# Mutations at an antibody interface with a Bifidobacterium dentium helix-turn-helix protein

The antibody Fv covered one side of a helix, a neighbouring glycine-rich loop and the C-terminal tail of its target, a helix-turn-helix domain-containing protein from Bifidobacterium dentium. This surface mixed charged and hydrophobic side chains with exposed backbone.

Target sequence: MEFLNKVPNRLITARELSAITGIAAGTLGNWRSTGRGPAFMKIGGGVFYDPSDVREFFLSVPKIRATWEGR

Starting design: VH: QVQLKQSGPGLVQPGGSLSITCTVSGFSLTSYGVHWVRQSPGKGLEWLGVIWLDGSTNYNTPFTSRLSINKDNSKSQVFFKMNSLQSNDTAIYYCARPYLKYSYNLAYWGQGTLVTVSA VL: DIQMTQSPVILSVSPGERVSFSCRASQSIELRLHWYQQRTNGSPRLLIKYATTLLSGIPSRFSGSGSGTDFTLSINSVESEDIADYYCQQTYDLTSTFGAGTKLELK

This is the structural model for those sequences.
């Protein structure tokens, strides 16, 4: 996953994660509400991600070649 | 703390059915998927399938016609059923919890259930 | 399916020796490679996730390296408790597969 090389070695805001991954901020928010996405922290009213949690989450998602293969 | 406990060993006649109950503790079936893997002398470790948090399943292709995985979240039980067993289905069958909710690397394993398909 | 090839079939070593286990994938699986230990009469135990990351409680004498198609598990000084079978697993696609294993035994 080439975009994982662009994850900085510091806390990442939800906006930054959206920009790095191309995943809409609303989708990331829905994942936080449903417990699906990367682990996150609430600091001073903001949402932040640890780079290692982001990398592990995206590495845990298998590659799917057609929509009928997935869950 | 996290434990997966499996129902005891089975002797199955050719053409028969296998049922294994995996009872989990230390985590909720609404929080993690549960995978099934078997281990045989002929084929080693084989991933068979998974039941996810929402009850959806994914089965390894050779088993789709004869494998059924179900669960009861309130009883913390996962039910594995396989039909039409033959001698090459003799194996130790494991249930396992993944490392993350939706992952496929398996952090916690049951003790295994030896299933022998007699001639 | 992605085939995982482990070599050698058996490693025979003396306590204190360094040992390495090889796992090769039939196509690139990036870092989506995991290592398991299985002692006699035991269930598999996850040692290393994503090629290089040791799980909590795994002794530091274990290490993993590699990416793409070629992966290595190493024990820098074998202890008697390390006698077991070792398996690699790919989680790149939906049909996860394991290698056939390498047996570690004492001379």
């Amino acid at each position: 996953m080439e975009f994982l090389n662009k994850v900085p070695n510091r806390l990442i805001t939800a906006r930054e994660l959206s920009a790095i991954t191309g995943i809409a901020a609303g989708t990331l928010g829905n994942w936080r509400s449903t417990g699906r996405g990367p682990a996150f922290m609430k600091i001073g009213g903001g949402v932040f991600y640890d780079p290692s949690d982001v990398r592990e989450f995206f590495l845990s998602v298998p590659k799917i070649r057609a929509t009928w293969e997935g869950r | 703390q996290v434990q997966l406990k499996q129902s005891g060993p089975g002797l199955v006649q050719p053409g028969g059915s296998l049922s294994i109950t995996c009872t989990v503790s230390g985590f909720s079936l609404t929080s993690y998927g549960v995978h099934w893997v078997r281990q045989s002398p002929g084929k080693g470790l084989e991933w068979l399938g998974v039941i996810w948090l929402d009850g959806s399943t994914n089965y390894n292709t050779p088993f789709t016609s004869r494998l059924s995985i179900n669960k009861d979240n309130s009883k913390s039980q996962v039910f594995f059923k396989m039909n039409s067993l033959q001698s090459n289905d003799t194996a130790i069958y494991y249930c396992a919890r993944p490392y993350l909710k939706y992952s496929y690397n398996l952090a916690y394993w049951g003790q295994g259930t030896l299933v022998t398909v007699s001639a | 399916d992605i085939q995982m090839t482990q070599s050698p079939v058996i490693l025979s070593v003396s306590p204190g020796e360094r040992v390495s286990f090889s796992c090769r994938a039939s196509q690139s699986i990036e870092l989506r490679l995991h290592w398991y230990q299985q002692r006699t009469n035991g269930s598999p135990r996850l040692l290393i996730k994503y090629a290089t990351t040791l799980l909590s409680g795994i002794p530091s004498r274990f290490s993993g390296s590699g990416s793409g198609t070629d992966f290595t598990l190493s024990i820098n000084s074998v202890e008697s408790e390390d006698i077991a079978d070792y398996y690699c697993q790919q989680t790149y696609d939906l049909t996860s597969t394991f290698g056939a294993g390498t047996k570690l035994e004492l001379k």

All structures and binding outcomes were computed, and none was measured. Numbering runs sequentially along each chain, without an antibody scheme. Each variant was built on and compared with the reference, meaning the best design up to that point.

1. Heavy-chain L100->R / light-chain Y92->F changed a CDR-H3 leucine lying against target E56 and a CDR-L3 tyrosine that rested on target K63, their backbones hydrogen-bonded. The complex was predicted to form less readily, and the start remained the reference. No reliable pose emerged. Phenylalanine can keep both ring packing and a backbone bond, so suspicion fell on the arginine, despite the acid nearby.

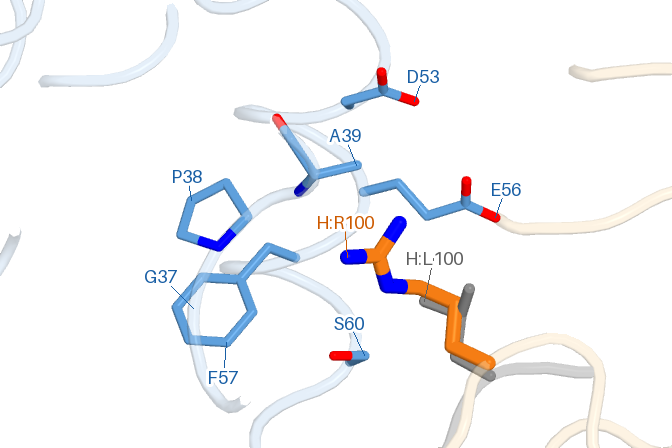
Heavy-chain L100->R, with the old side chain gray, the new one orange, and target residues including D53, E56 and F57 blue. Dashes in these pictures mark polar contacts in a single prediction; the discussion ignores those that don't recur across predictions.

2. Light-chain Y50->V / L94->W shrank a CDR-L2 residue touching target E56 and L59 and enlarged a CDR-L3 residue nestled among target P62, I64 and E69. Against the reference, the variant was predicted to bind more weakly and was dropped. It could not be placed with confidence, leaving lost helix packing and crowding at the tail both plausible.

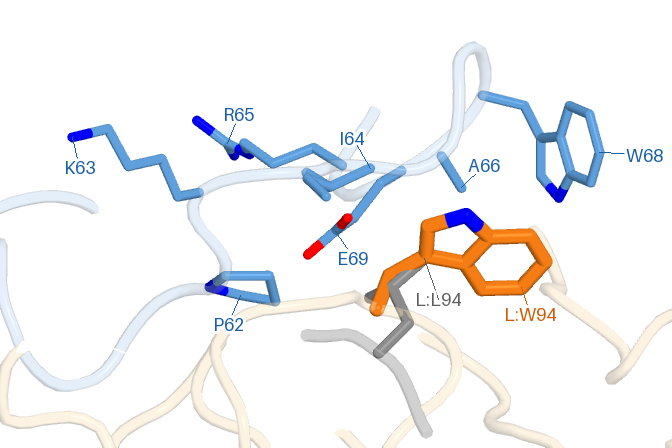
Light-chain L94->W beside target P62, I64, W68 and E69.

3. Heavy-chain W52->Y / light-chain D93->G replaced a CDR-H2 tryptophan lying against target R71 and a CDR-L3 aspartate that grazed target P62 and K63. The modelled complex seemed more loosely bound, so the reference stood. Its geometry was uncertain, but a smaller ring may have covered the arginine less well, or glycine may have slackened the loop.

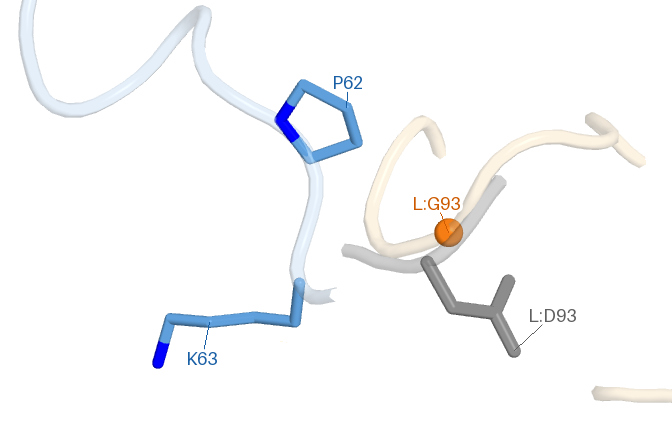
Light-chain D93->G near target P62 and K63.

4. Heavy-chain Y99->W / L100->Y enlarged adjacent CDR-H3 residues, both of which leaned on target E56. The change was predicted to hurt binding and was not kept. There was no dependable structure to inspect. The two larger side chains together may have crowded the helix, which said little about either alone.

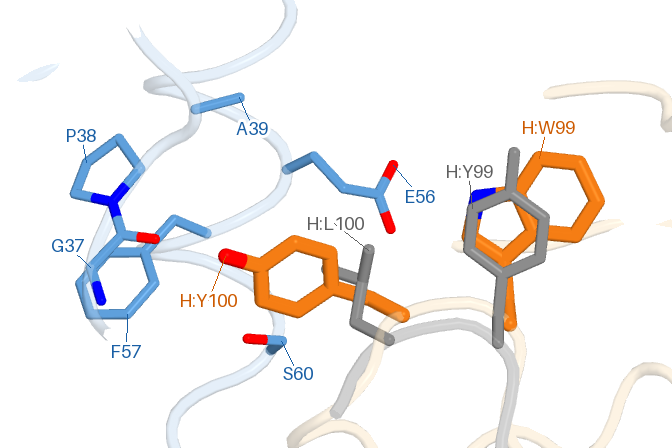
Heavy-chain Y99->W / L100->Y beside target A39, E56, F57 and S60.

5. Heavy-chain W52->Y / light-chain Y92->W exchanged the aromatics that met target R71 and K63, respectively. In the calculation, this appeared to compromise binding severely, and the reference was retained. No convincing pose was found. Variant 3 shared the heavy-chain mutation and lost less, hinting that tryptophan was too bulky at light-chain 92, though neither variant isolated a mutation.

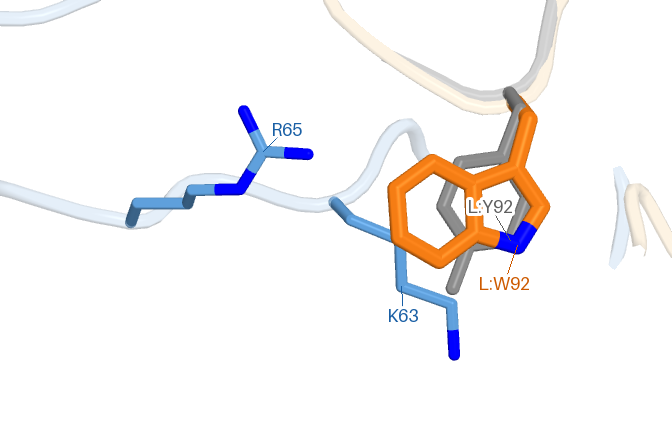
Light-chain Y92->W next to target K63 and R65.

6. Light-chain R32->P / T91->V replaced a CDR-L1 arginine and a CDR-L3 threonine. The arginine hydrogen-bonded to the backbone of target F58 and V61, touched L59 and sat near the like charge of K63, while the threonine brushed target P62. The complex was computed to be far less stable, and the variant was discarded. Its arrangement was unresolved, but proline cannot donate those hydrogen bonds and may also have distorted the loop.

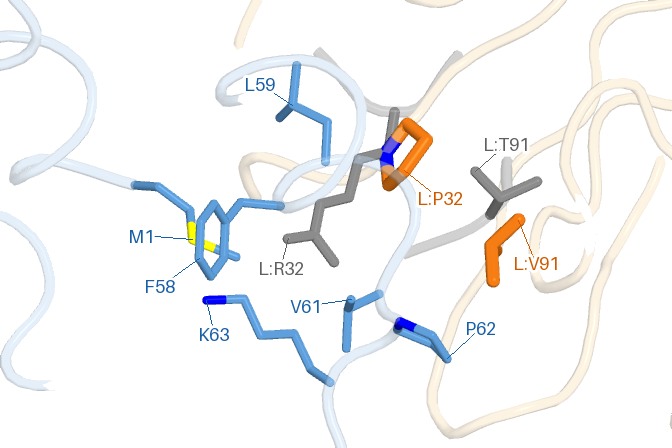
Light-chain R32->P / T91->V laid onto the reference pose, with target F58, L59, V61 and P62.

7. Light-chain Y50->L / L94->D removed the ring beside target E56 and L59 and made the leucine among target P62, I64 and E69 acidic. The complex was expected to form less readily, leaving the reference unchanged. Without a trustworthy pose the cause was conjecture, but a carboxylate would be poorly suited to hydrophobic neighbours and a glutamate.

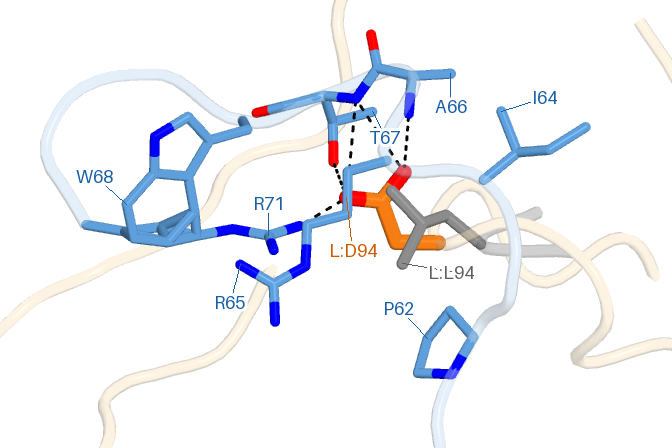
Light-chain L94->D with target P62, I64, R65 and W68.

8. Light-chain R32->L / Y50->L replaced the arginine bonded to the backbone of target F58 and V61 and the tyrosine against target E56 and L59. Beside the reference, the variant was predicted to bind far more weakly and was set aside. It had no well-defined placement. The drop exceeded that of variant 7, which shared Y50->L, suggesting a need for a hydrogen-bond donor at light-chain 32.

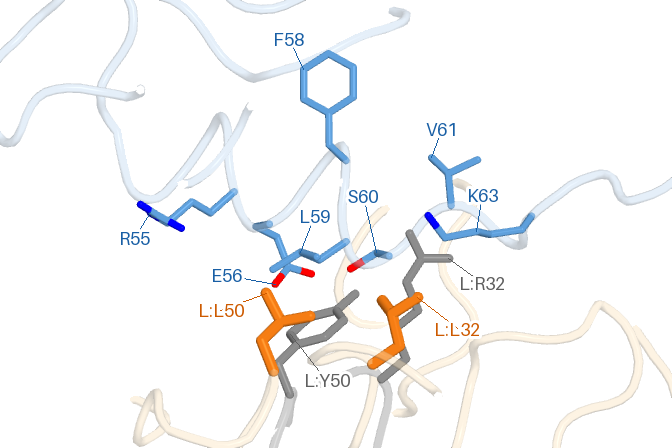
Light-chain R32->L / Y50->L near target E56, F58, L59 and V61.

9. Light-chain E30->T / L94->F altered a CDR-L1 glutamate, salt-bridged to target K63 and hydrogen-bonded to the backbone of target M1, and the leucine against target P62, I64 and E69. The modelled complex seemed much more loosely bound, and neither mutation was kept. The contacts could not be read reliably. Loss of the charge pair or a poorly fitting ring could each have contributed.

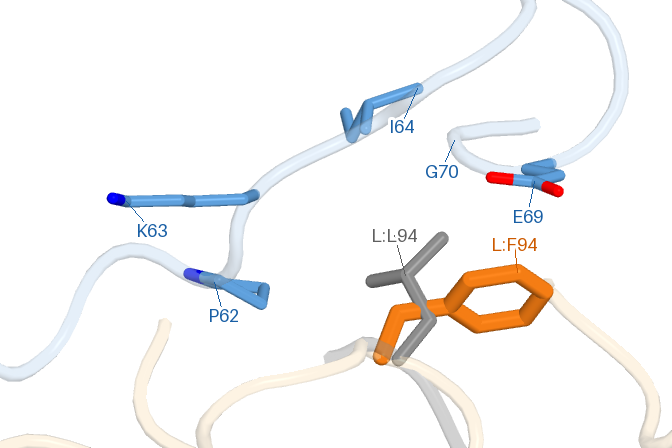
Light-chain L94->F among target P62, I64 and E69.

10. Heavy-chain K101->R / light-chain Y92->F changed a CDR-H3 lysine bonded to the backbone of target G35 and the tyrosine on target K63. The change was predicted to be roughly neutral for binding, so the start was still the reference. Arginine kept the bond and added packing against G35, while phenylalanine preserved the packing and backbone bond with K63. The tyrosine hydroxyl therefore looked dispensable.

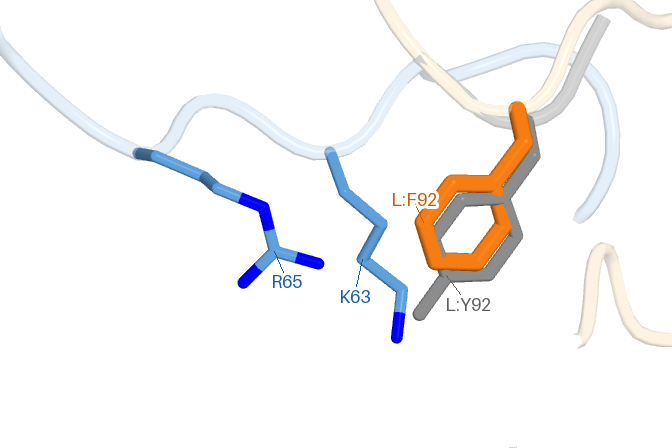
Light-chain Y92->F beside target K63 and R65.

11. Heavy-chain L100->Y / Y102->N replaced the CDR-H3 leucine on target E56 and a tyrosine lying against target R36 and R71. In the calculation, this appeared to boost binding, and the variant became the reference. Heavy-chain Y100 hydrogen-bonded to target D53 and the A39 backbone, its ring against D53, E56 and F57. Heavy-chain N102 bonded to the backbone of target R36, and heavy-chain K101 gained a bond to that of G37. Light-chain R32 lost its bond to target F58, and light-chain K49 and Y50 their packing on E56. A tyrosine bridging helix and loop plausibly outweighed these losses. Yet variant 4 had also carried it, so either Y99->W was harmful there or Y102->N mattered here.

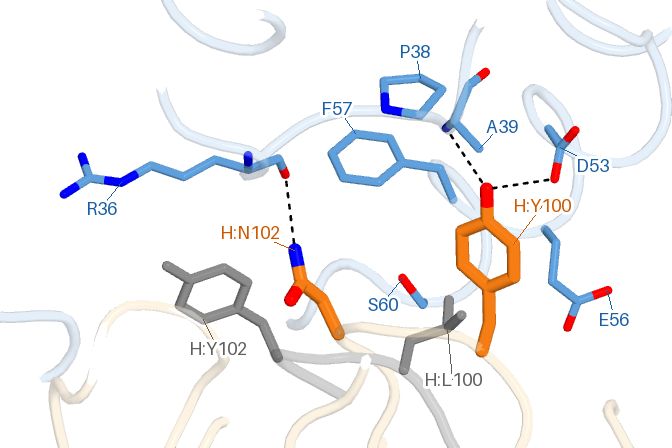
Heavy-chain L100->Y / Y102->N with target R36, A39, D53, E56 and F57.

12. Heavy-chain K101->L / light-chain Y50->L replaced the lysine now bonded to the backbone of target G35 and G37 and the tyrosine resting on target L59. The complex was computed to be about equally stable, and variant 11 remained the reference. Heavy-chain L101 only skimmed target G37, A39 and F57, while light-chain L50 still met L59. A new bond from heavy-chain N102 to the backbone of target F57 may have offset those the lysine had made.

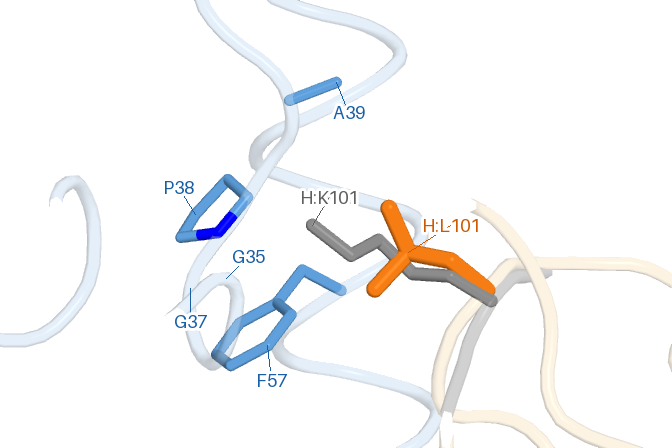
Heavy-chain K101->L near target G35, G37, A39 and F57.

13. Heavy-chain D54->E / light-chain R32->K lengthened a CDR-H2 acid salt-bridged to target R36 and replaced the arginine that bonded to the backbone of target V61 near K63. The complex was predicted to form more readily, and both mutations entered the reference. Light-chain K32 kept the V61 bond without the close approach to K63, so reduced repulsion may have helped. Heavy-chain E54 lost the salt bridge and scarcely reached R36, which did not explain a gain.

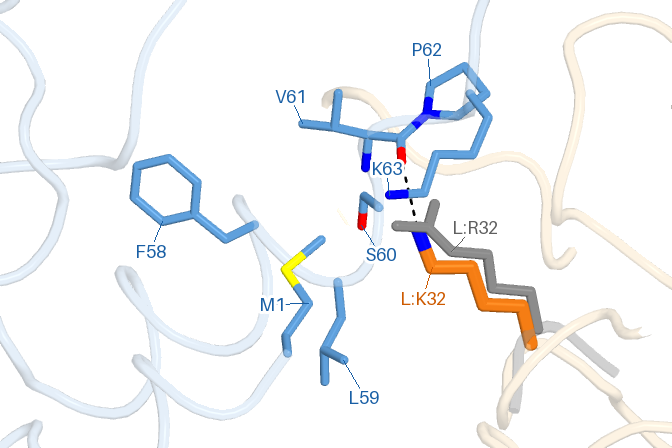
Light-chain R32->K beside target L59, V61 and K63.

14. Light-chain T91->G / L94->P changed the CDR-L3 threonine at the edge of target P62 and the leucine seated against target P62, I64 and E69. Compared with the reference, the variant was predicted to bind far more weakly and was not carried forward. No credible pose resulted. A flexible glycine and a constrained proline may together have reshaped the loop that paired with the target's tail.

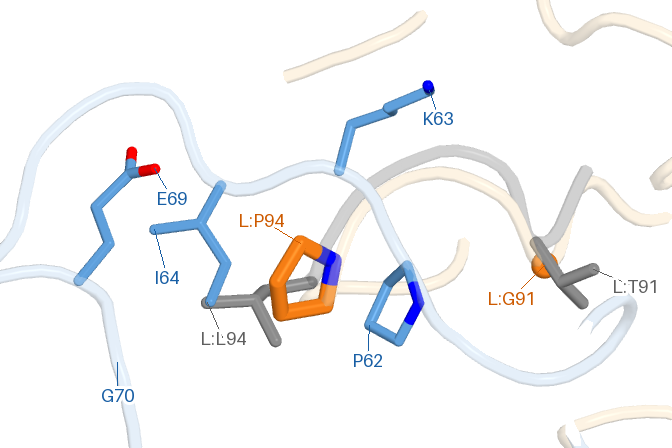
Light-chain T91->G / L94->P laid onto the reference pose, with target P62, K63, I64 and E69.

15. Heavy-chain Y59->K / light-chain D93->M replaced a CDR-H2 tyrosine with no consistent target contact and the aspartate that grazed target P62 and K63. The modelled complex seemed much more tightly bound, making this the new reference. Heavy-chain K59 paired backbone to backbone with target G70 and lay against R71, while heavy-chain N58 and T64 gained bonds to the backbone of G70 and R71, respectively. Light-chain M93 ran along target K63 and R65, whose long aliphatic stems would suit methionine. Both chains probably secured the tail better, though their contributions were not separated.

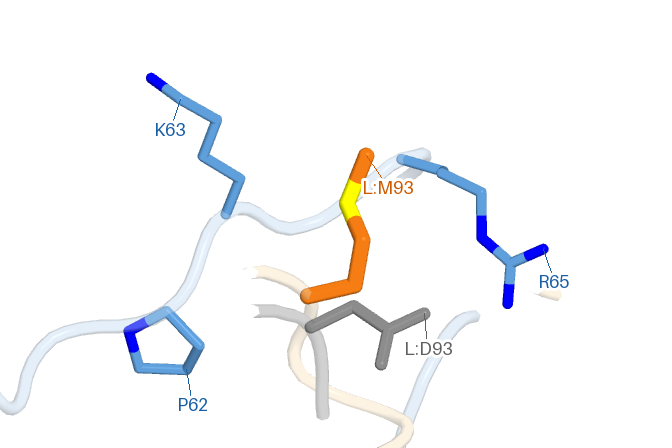
Light-chain D93->M with target P62, K63 and R65.

The best design overall was variant 15, predicted to bind far better than the start. It carried heavy-chain D54->E / Y59->K / L100->Y / Y102->N and light-chain R32->K / D93->M.

Final design: VH: QVQLKQSGPGLVQPGGSLSITCTVSGFSLTSYGVHWVRQSPGKGLEWLGVIWLEGSTNKNTPFTSRLSINKDNSKSQVFFKMNSLQSNDTAIYYCARPYYKNSYNLAYWGQGTLVTVSA VL: DIQMTQSPVILSVSPGERVSFSCRASQSIELKLHWYQQRTNGSPRLLIKYATTLLSGIPSRFSGSGSGTDFTLSINSVESEDIADYYCQQTYMLTSTFGAGTKLELK

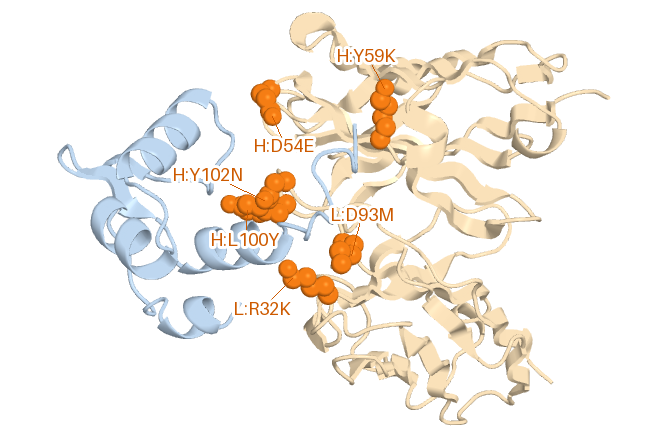
The whole final complex, with the target pale blue, the binder pale orange and the side chains that differ from the start as orange spheres.

At the target's helix and glycine-rich loop, the predictions favored packing combined with hydrogen bonds to exposed backbone. Heavy-chain Y100 reached target A39 and D53, supported by heavy-chain Y99 on E56 and the small, polar N102, which ended up bonded to the F57 backbone. Light-chain K49 paired with target E56. Light-chain 32 appeared to need a long hydrogen-bond donor, its final lysine reaching the backbone of target L59 and V61. Heavy-chain 101 looked more tolerant, and light-chain 50 accepted leucine in one setting.

Along the tail, the predictions favored tyrosine or phenylalanine at light-chain 92, leucine at 94, and methionine at 93 together with heavy-chain K59, covering target P62 through R71. They disfavored variants with a nonpolar residue at light-chain 32, tryptophan at 92, glycine at 91 or 93, or an aromatic, aspartate or proline at 94, as well as those with heavy-chain Y52, W99 or R100. Because every mutation came with a partner, these preferences remained inferences from pairs.